# Side-chain recognition between a minibinder and a T/G mismatch-specific endonuclease

The target is the T/G mismatch-specific endonuclease from Actinomycetes.

Target sequence: MWMNRTELQETQTPPAMVASSAQVSERMSRLPRKDTTPELALRRLLFASGLRYRVHERVTGMPRRTVDISFTRVRVAVFVDGCFWHGCPDHGMTPKANRDWWSRKLDGNRSRDAETSAHLSALGWVVLRFWSHEEPDAMAESVKACVLSRRLALGLKPVRRARGLT

Starting minibinder, the first baseline: MTDEEYYELRKKIALKEIKKFDEKLEELLKSKAPNKELLKKLDKLMEDLYDYVIENGVYLYADKEAEELFYKMMDFRAELLERIENE

Backbone model:
Amino acid sequence: MWMNRTELQETQTPPAMVASSAQVSERMSRLPRKDTTPELALRRLLFASGLRYRVHERVTGMPRRTVDISFTRVRVAVFVDGCFWHGCPDHGMTPKANRDWWSRKLDGNRSRDAETSAHLSALGWVVLRFWSHEEPDAMAESVKACVLSRRLALGLKPVRRARGLT
Amino acid sequence: MTDEEYYELRKKIALKEIKKFDEKLEELLKSKAPNKELLKKLDKLMEDLYDYVIENGVYLYADKEAEELFYKMMDFRAELLERIENE
Repeated sequence: MWMNRTELQETQTPPAMVASSAQVSERMSRLPRKDTTPELALRRLLFASGLRYRVHERVTGMPRRTVDISFTRVRVAVFVDGCFWHGCPDHGMTPKANRDWWSRKLDGNRSRDAETSAHLSALGWVVLRFWSHEEPDAMAESVKACVLSRRLALGLKPVRRARGLT
Repeated sequence: MTDEEYYELRKKIALKEIKKFDEKLEELLKSKAPNKELLKKLDKLMEDLYDYVIENGVYLYADKEAEELFYKMMDFRAELLERIENE
């Protein structure tokens, strides 16, 4: 069911894991802020809001594609896209000498992202994509709003805020 | 496994793989092969690094290291294009 260990032994990809206890969340909050990646900052905020999720889970039917943060019960998939590698409009750079290489690669990457999003949508998932330069608080509010809305639509119990973790 | 341990494992794996890419680049930098052959090999290496970074979310764990290596590759690519133009 959560079988990430055997499938990944012969690849360069580490296994997916289930986030994460209150103890783990507390340890993550002690990391230096300038060393915290955008994904880790987002995950910390979501966990503190009482949300539980999976990380780097493979996309069903696309085994070479992964979801950065997934809420499987309510089918919400979250991607945090690196500004350099995904060609952020604000921070993307294309050196003149390599513009031909970059243009082709970014077009291919956009097509790949669109294909993955369309595939997940066809499976009933809501897909949220953020740039890594966005503020983690703003990302967390968007994700929380989406997840809570989907929980209400499915008749699930309200999420209780994690006590003593903030 | 804790989230901190998982993060450290992901970073360690990424840095090890980036080092392998860097070693392959060093081999191309030392090579006496024709410039057009080097360009072809470098384009393949750049494709492989880019795909590795994207597919494995390396930008979340070792972004600076991956970017620095990719800039080295792009600098060499620009040099090879100049050499080829001047042949």

All structures and outcomes here are computed, with effects judged at the predicted interface rather than measured.

## The binder's helices

The design with methionine in place of Glu4 and tyrosine in place of Asp63 parallels the baseline in predicted binding. Position 4 trades a salt bridge with target Arg27 for packing on Leu31, position 63 loses its hydrogen bond to target Trp85, and the binder shifts. The gains and losses may offset each other.

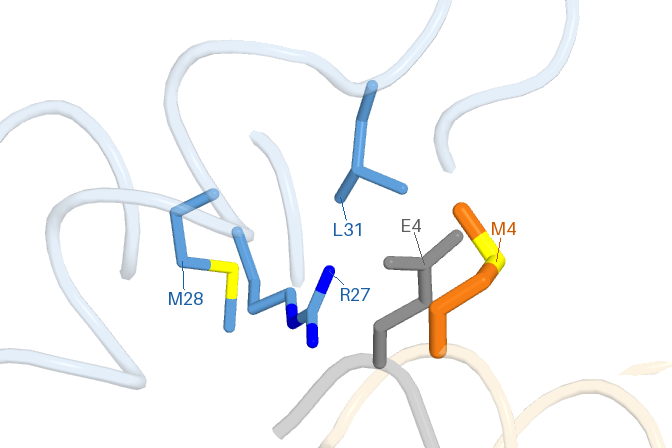
Methionine (orange) in place of Glu4 (gray), with target Arg27, Met28 and Leu31 (blue). Throughout, dashed lines are the polar contacts of just the one model drawn; the text follows the consensus of the predictions, so the two can differ.

Asparagine in place of Asp51, with isoleucine in place of Met74, is predicted to make the binder inferior to the baseline. Asp51 normally pairs with target Lys105, and Met74 lies against target Pro95, Asn98 and Trp102. The variant cannot be placed reliably on the target, so its contacts offer no explanation.

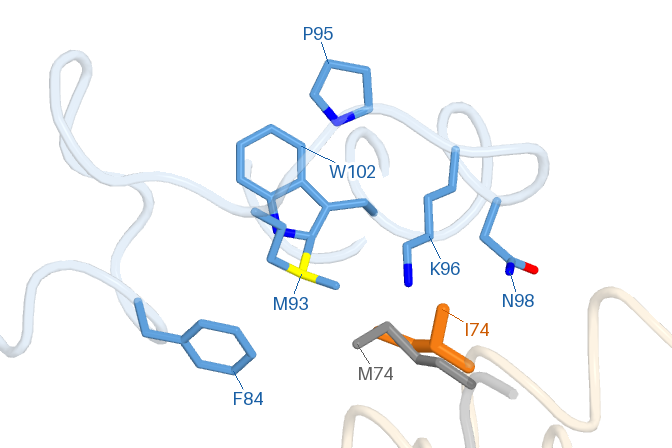
Isoleucine in place of Met74, with target Pro95, Asn98 and Trp102.

Tyrosine in place of Asp3, set against the baseline, gives a predicted tie. The ring keeps the contact with target Val24, adds Met28, Leu40 and Arg43, and hydrogen-bonds to that arginine. However, the binder moves and its Met74 leaves target Trp102, which may cancel the benefit.

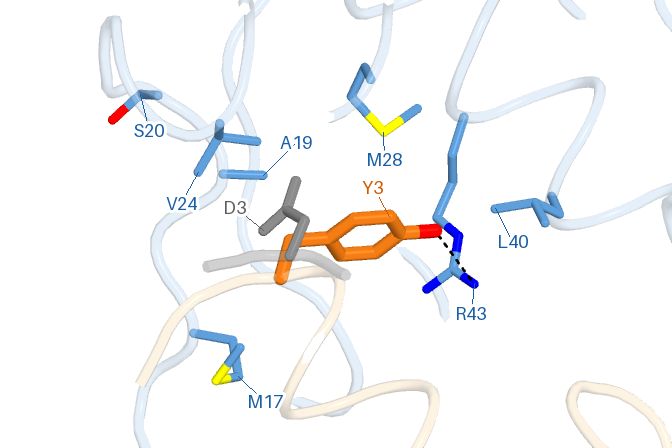
Tyrosine in place of Asp3, with target Val24, Met28, Leu40 and Arg43.

With glutamate in place of Tyr6 and phenylalanine in place of Tyr50, predicted binding strength grows, and this design becomes the baseline. Position 6 gives up its packing on target Met17. Phe50 loses the hydrogen bond to the target's Trp85 backbone and the contact with Trp101, but packs among Trp85, Trp102, Lys105 and Asn109. Binder Ile54 also reaches target Asn109 and Arg112. This aromatic patch may prefer a nonpolar ring, though the pair of substitutions cannot establish that.

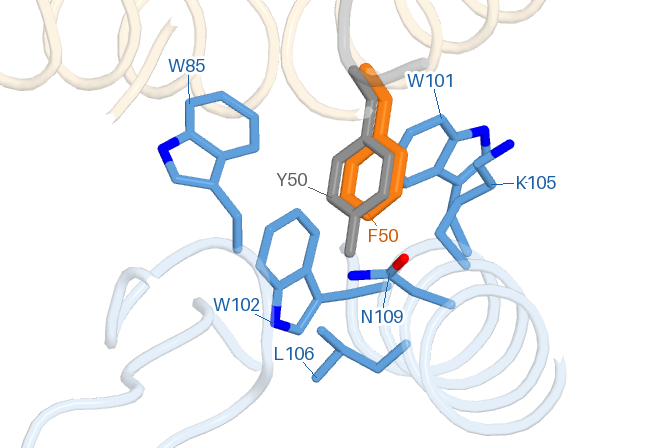
Phenylalanine in place of Tyr50, with target Trp85, Trp102, Lys105 and Asn109.

Built from this baseline, the design with aspartate in place of Glu55 and alanine in place of Met74 is the weaker predicted binder. Position 55 exchanges a salt bridge with target Arg64 for one with Arg112. Ala74 only grazes target Pro95 and Asn98, where methionine packs, so lost bulk is a plausible cause.

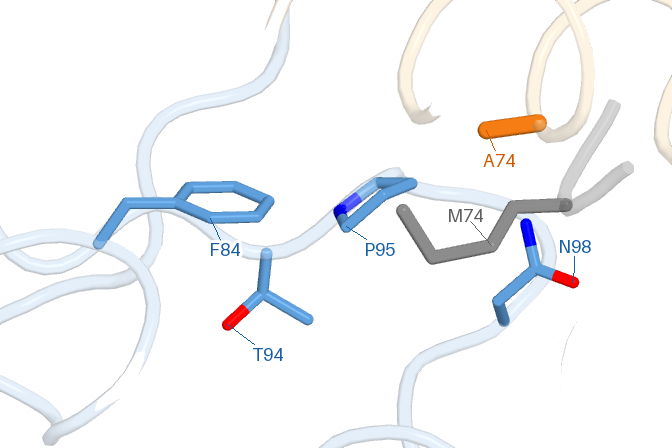
Alanine in place of Met74, with target Pro95 and Asn98.

## The binder's loop and its flanking helices

The design with tyrosine in place of Phe50 and isoleucine in place of Leu60 underperforms the baseline in modelled binding. Ile60 rests on target Glu39 just as leucine does. Tyr50 regains its hydrogen bond to the target's Trp85 backbone, but binder Glu47 and Ile54 lose packing on target Lys105 and Asn109, respectively, which may outweigh it.

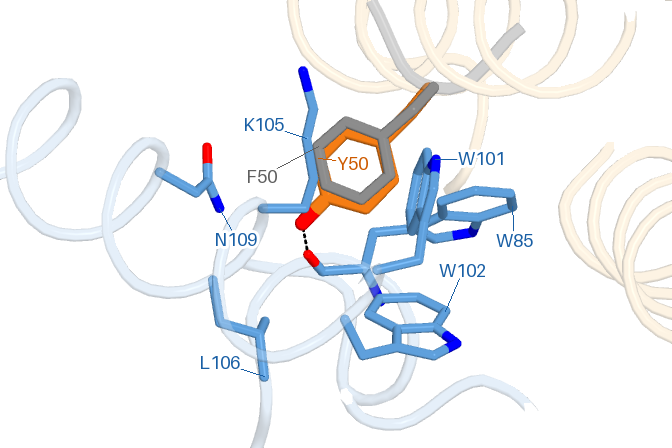
Tyrosine in place of Phe50, with target Trp85, Trp101, Lys105 and Asn109.

Histidine in place of Leu60 is predicted to make the binder superior to the baseline, and it is carried forward. Where leucine meets only target Glu39, histidine also packs against Asp68 and Val80, hydrogen-bonds to Asp68 and makes a backbone hydrogen bond with Thr37. A ring that can donate a hydrogen bond seems well suited to this acidic site.

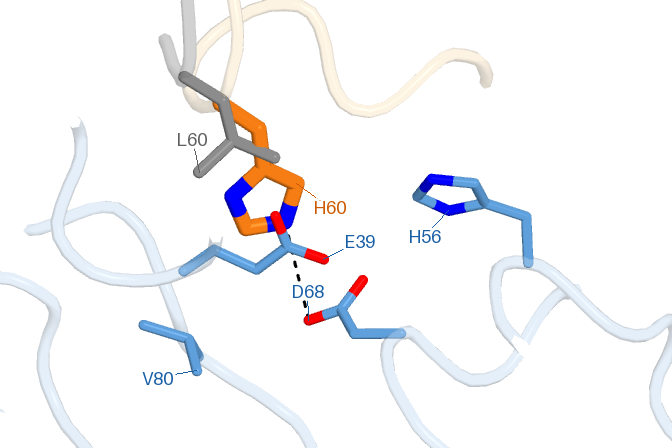
Histidine in place of Leu60, with target Glu39, Asp68 and Val80.

When aspartate in place of Glu47 and asparagine in place of Arg77 are weighed together against the baseline, the predicted advantage goes to the baseline. Asp47 keeps the salt bridge to target Lys105 and hydrogen-bonds to Trp101, but loses its packing and the bridge to Arg104. Asn77 holds target Asn98 while losing Trp101 and Asp100. Both replacements are probably too short to cover the same surface.

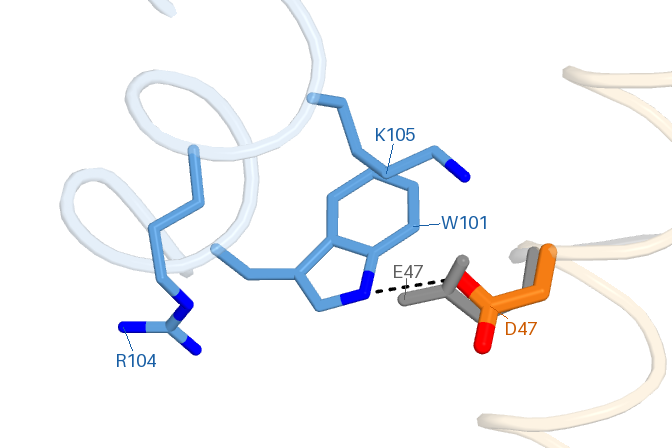
Aspartate in place of Glu47, with target Trp101, Arg104 and Lys105.

With tyrosine in place of Glu67, predicted binding strength stays about level, and the baseline stands. Glutamate lies against target Phe84 and Trp85, whereas tyrosine meets only Phe84. An extra ring beside these aromatic residues brings no evident benefit.

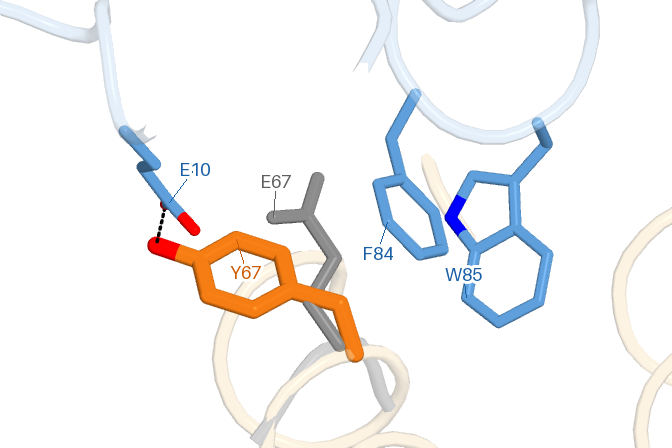
Tyrosine in place of Glu67, with target Phe84 and Trp85.

The design carrying valine in place of Glu6 and arginine in place of Glu55 is expected to bind more weakly than the baseline. In the current baseline, Glu6 forms a salt bridge with target Arg43 and a hydrogen bond with His56. Valine makes neither, and binder Asp3 also loses hold of that arginine. Position 55 only brushes target Arg112 with either residue, so the lost polar contacts are the likelier cause, although charge repulsion could contribute.

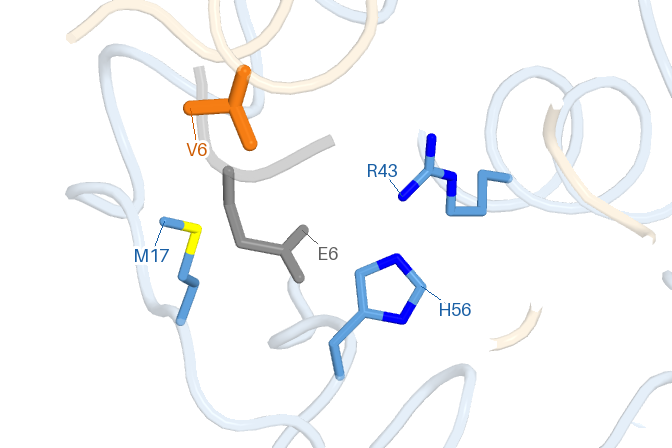
Valine in place of Glu6, with target Met17, Arg43 and His56.

## The second helix and its surroundings

The design with only tyrosine in place of Phe50 falls short of the baseline in predicted binding. Tyrosine adds hydrogen bonds to the target's Trp85 backbone and Asn109, yet binder Tyr71 and Arg77 lose packing on target Pro95 and Asn98, respectively. Here the hydroxyl is the only difference. Stripping it of water and accommodating it may cost more than its bonds return.

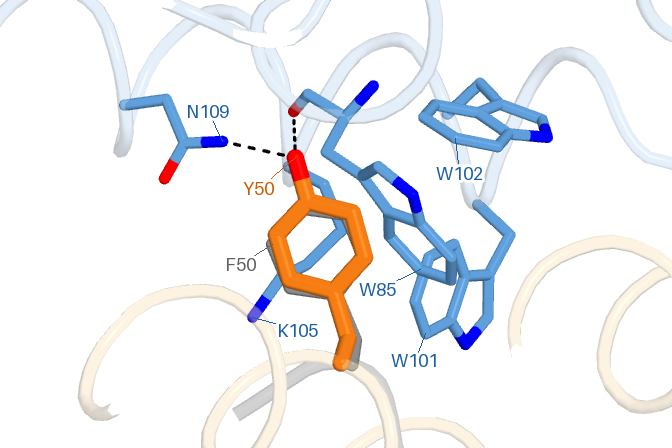
Tyrosine in place of Phe50, with target Trp85, Trp102 and Asn109.

Tyrosine in place of Glu4, with leucine in place of Phe50, is predicted to leave the binder on par with the baseline, which is retained. Position 4 swaps a salt bridge with target Arg44 for packing on Met28 and Leu31 as the binder shifts. Leucine touches the same target residues as phenylalanine, suggesting that nonpolar bulk matters more than aromaticity at position 50.

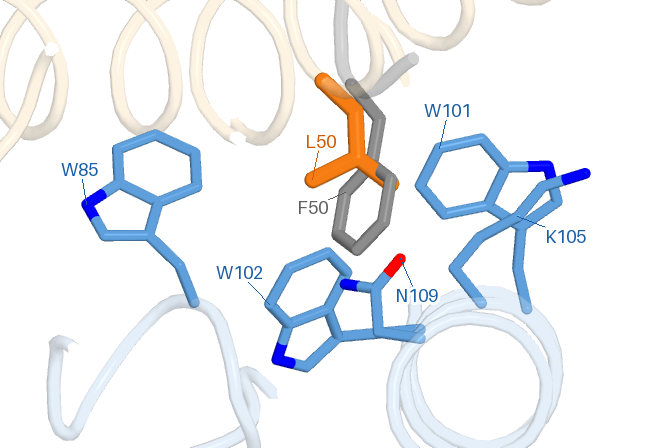
Leucine in place of Phe50, with target Trp85, Trp102, Lys105 and Asn109.

Between phenylalanine in place of Glu47 and the baseline, computed binding favors the baseline. The ring preserves packing on target Trp101 and Lys105 but cannot form the salt bridges to Arg104 and Lys105. Negative charge therefore appears to matter here, along with reach.

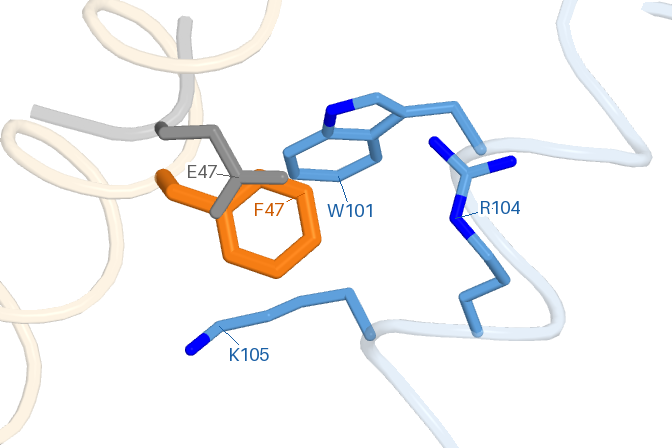
Phenylalanine in place of Glu47, with target Trp101, Arg104 and Lys105.

With asparagine in place of Ile54 and lysine in place of His60, predicted binding strength shrinks sharply. Isoleucine's packing across target Trp85, His86, Asn109 and Arg112 gives way to a hydrogen bond with Asn109. Lys60 forms salt bridges with target Glu39 and Asp68 but lacks histidine's packing and its bond to Thr37, and the binder moves. The new polar contacts apparently cannot replace a close fit, though the loss cannot be assigned to either site.

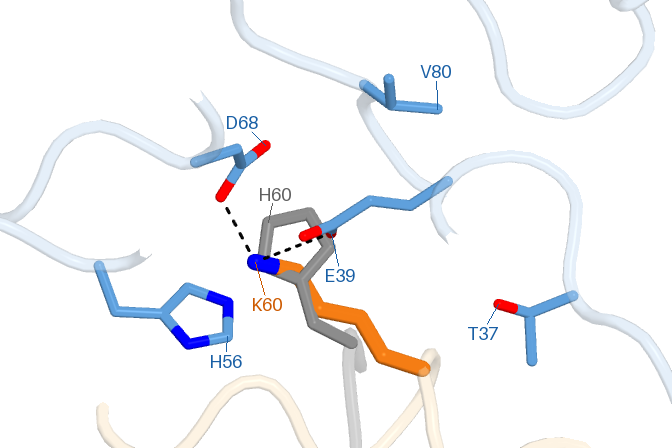
Lysine in place of His60, with target Thr37, Glu39, Asp68 and Val80.

## The third helix and the edges of the interface

The design with glutamate in place of Asp43 and phenylalanine in place of Met74 is the stronger predicted binder and becomes the baseline. Position 43 makes only marginal contact with target Trp101 either way. Phe74 keeps methionine's packing and backbone hydrogen bond with target Asn98 and extends to Pro95 and Trp102. The broad ring probably fills this site better, although its effect is not isolated.

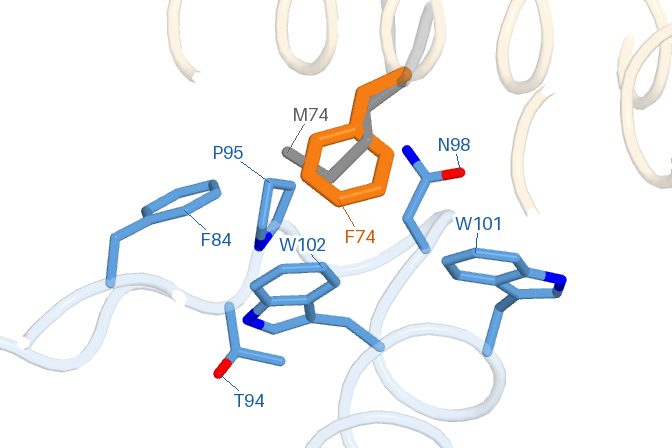
Phenylalanine in place of Met74, with target Pro95, Asn98 and Trp102.

The design with tyrosine in place of Glu6 and asparagine in place of Arg77 underperforms this baseline in predicted binding. Tyr6 packs against target Leu8 and Met17 at the expense of polar bonds to Arg43 and His56. Asn77 still bonds to target Asn98 but loses Trp101 and the Ala97 backbone, and the binder shifts. Either set of losses could account for the decline.

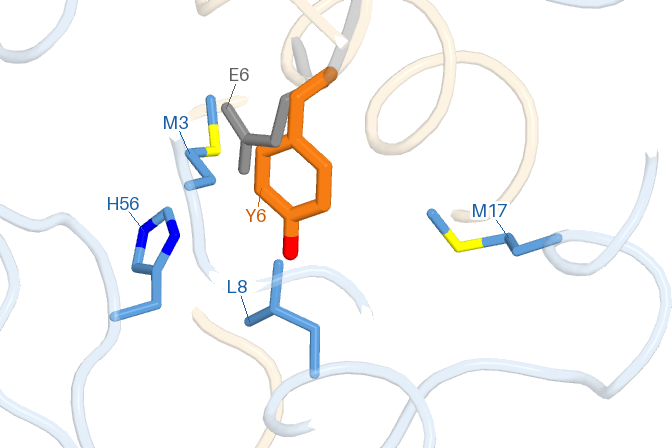
Tyrosine in place of Glu6, with the old binder overlaid on the new pose beside target Leu8, Met17 and His56.

Lysine in place of Gly57, with methionine in place of Phe70, is predicted to make the binder superior to the baseline, and both are kept. Glycine has no lasting contact, whereas Lys57 packs against target Trp2, hydrogen-bonds to the Thr66 backbone and pairs with Asp68. Met70 retains target Phe84, Trp85 and Trp102 but loses Trp101. The binder's amino-terminal end also gains contacts with target Arg5 and Gln9. The new loop contacts are a plausible cause, but methionine may contribute too.

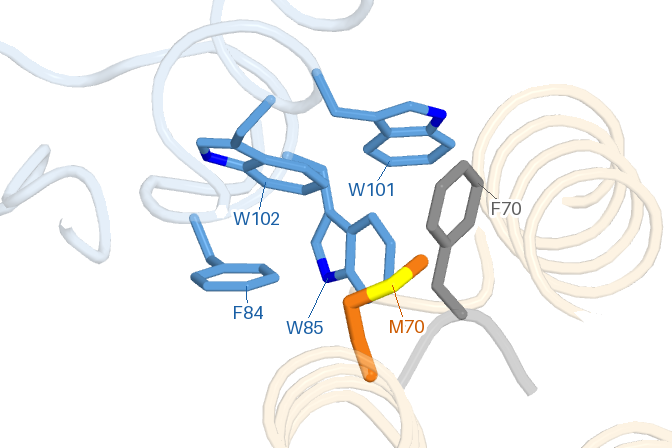
Methionine in place of Phe70, with target Phe84, Trp85, Trp101 and Trp102.

## The whole interface

This last design ranks best in the series, with predicted binding far better than the start. It carries Glu6, Glu43, Phe50, Lys57, His60, Met70 and Phe74.

Final sequence: MTDEEEYELRKKIALKEIKKFDEKLEELLKSKAPNKELLKKLEKLMEDLFDYVIENKVYHYADKEAEELMYKMFDFRAELLERIENE

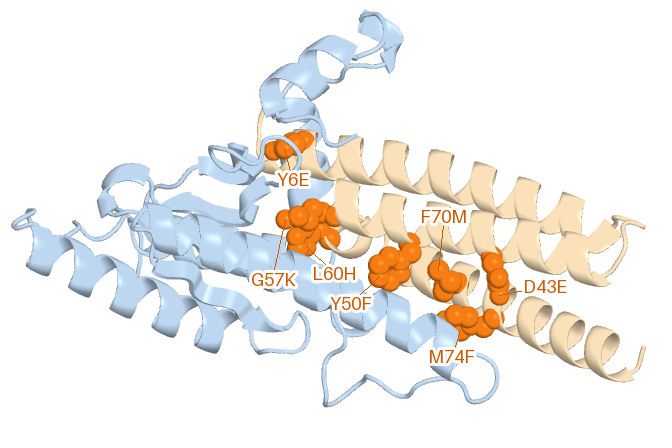
The final complex, with the target pale blue, the binder pale orange and side chains that differ from the start as orange spheres.

The predictions favor a binder that covers the target's aromatic patch, around Phe84, Trp85 and Trp102, with substantial nonpolar side chains. These are phenylalanine or perhaps leucine at binder position 50, isoleucine at 54, methionine or phenylalanine at 70, and phenylalanine at 74. In the loop, they favor histidine at 60 and lysine at 57, both engaging target Asp68.

Around this core, they favor charged side chains with enough reach: glutamate at 47 for target Lys105, arginine at 77 for target Ala97, Asn98 and Trp101, and glutamate at 6 for target His56 and a nearby arginine. Binder positions 3, 4, 63 and 67 appear more tolerant.

The clearest things to avoid, each tested alone, are tyrosine at 50 and phenylalanine at 47. Paired substitutions also argue, less directly, against alanine or isoleucine at 74, shorter side chains at 47 and 77, valine or tyrosine at 6, and especially asparagine at 54 combined with lysine at 60. In these predictions, an added hydrogen bond or salt bridge tends to help when the packing around it is preserved.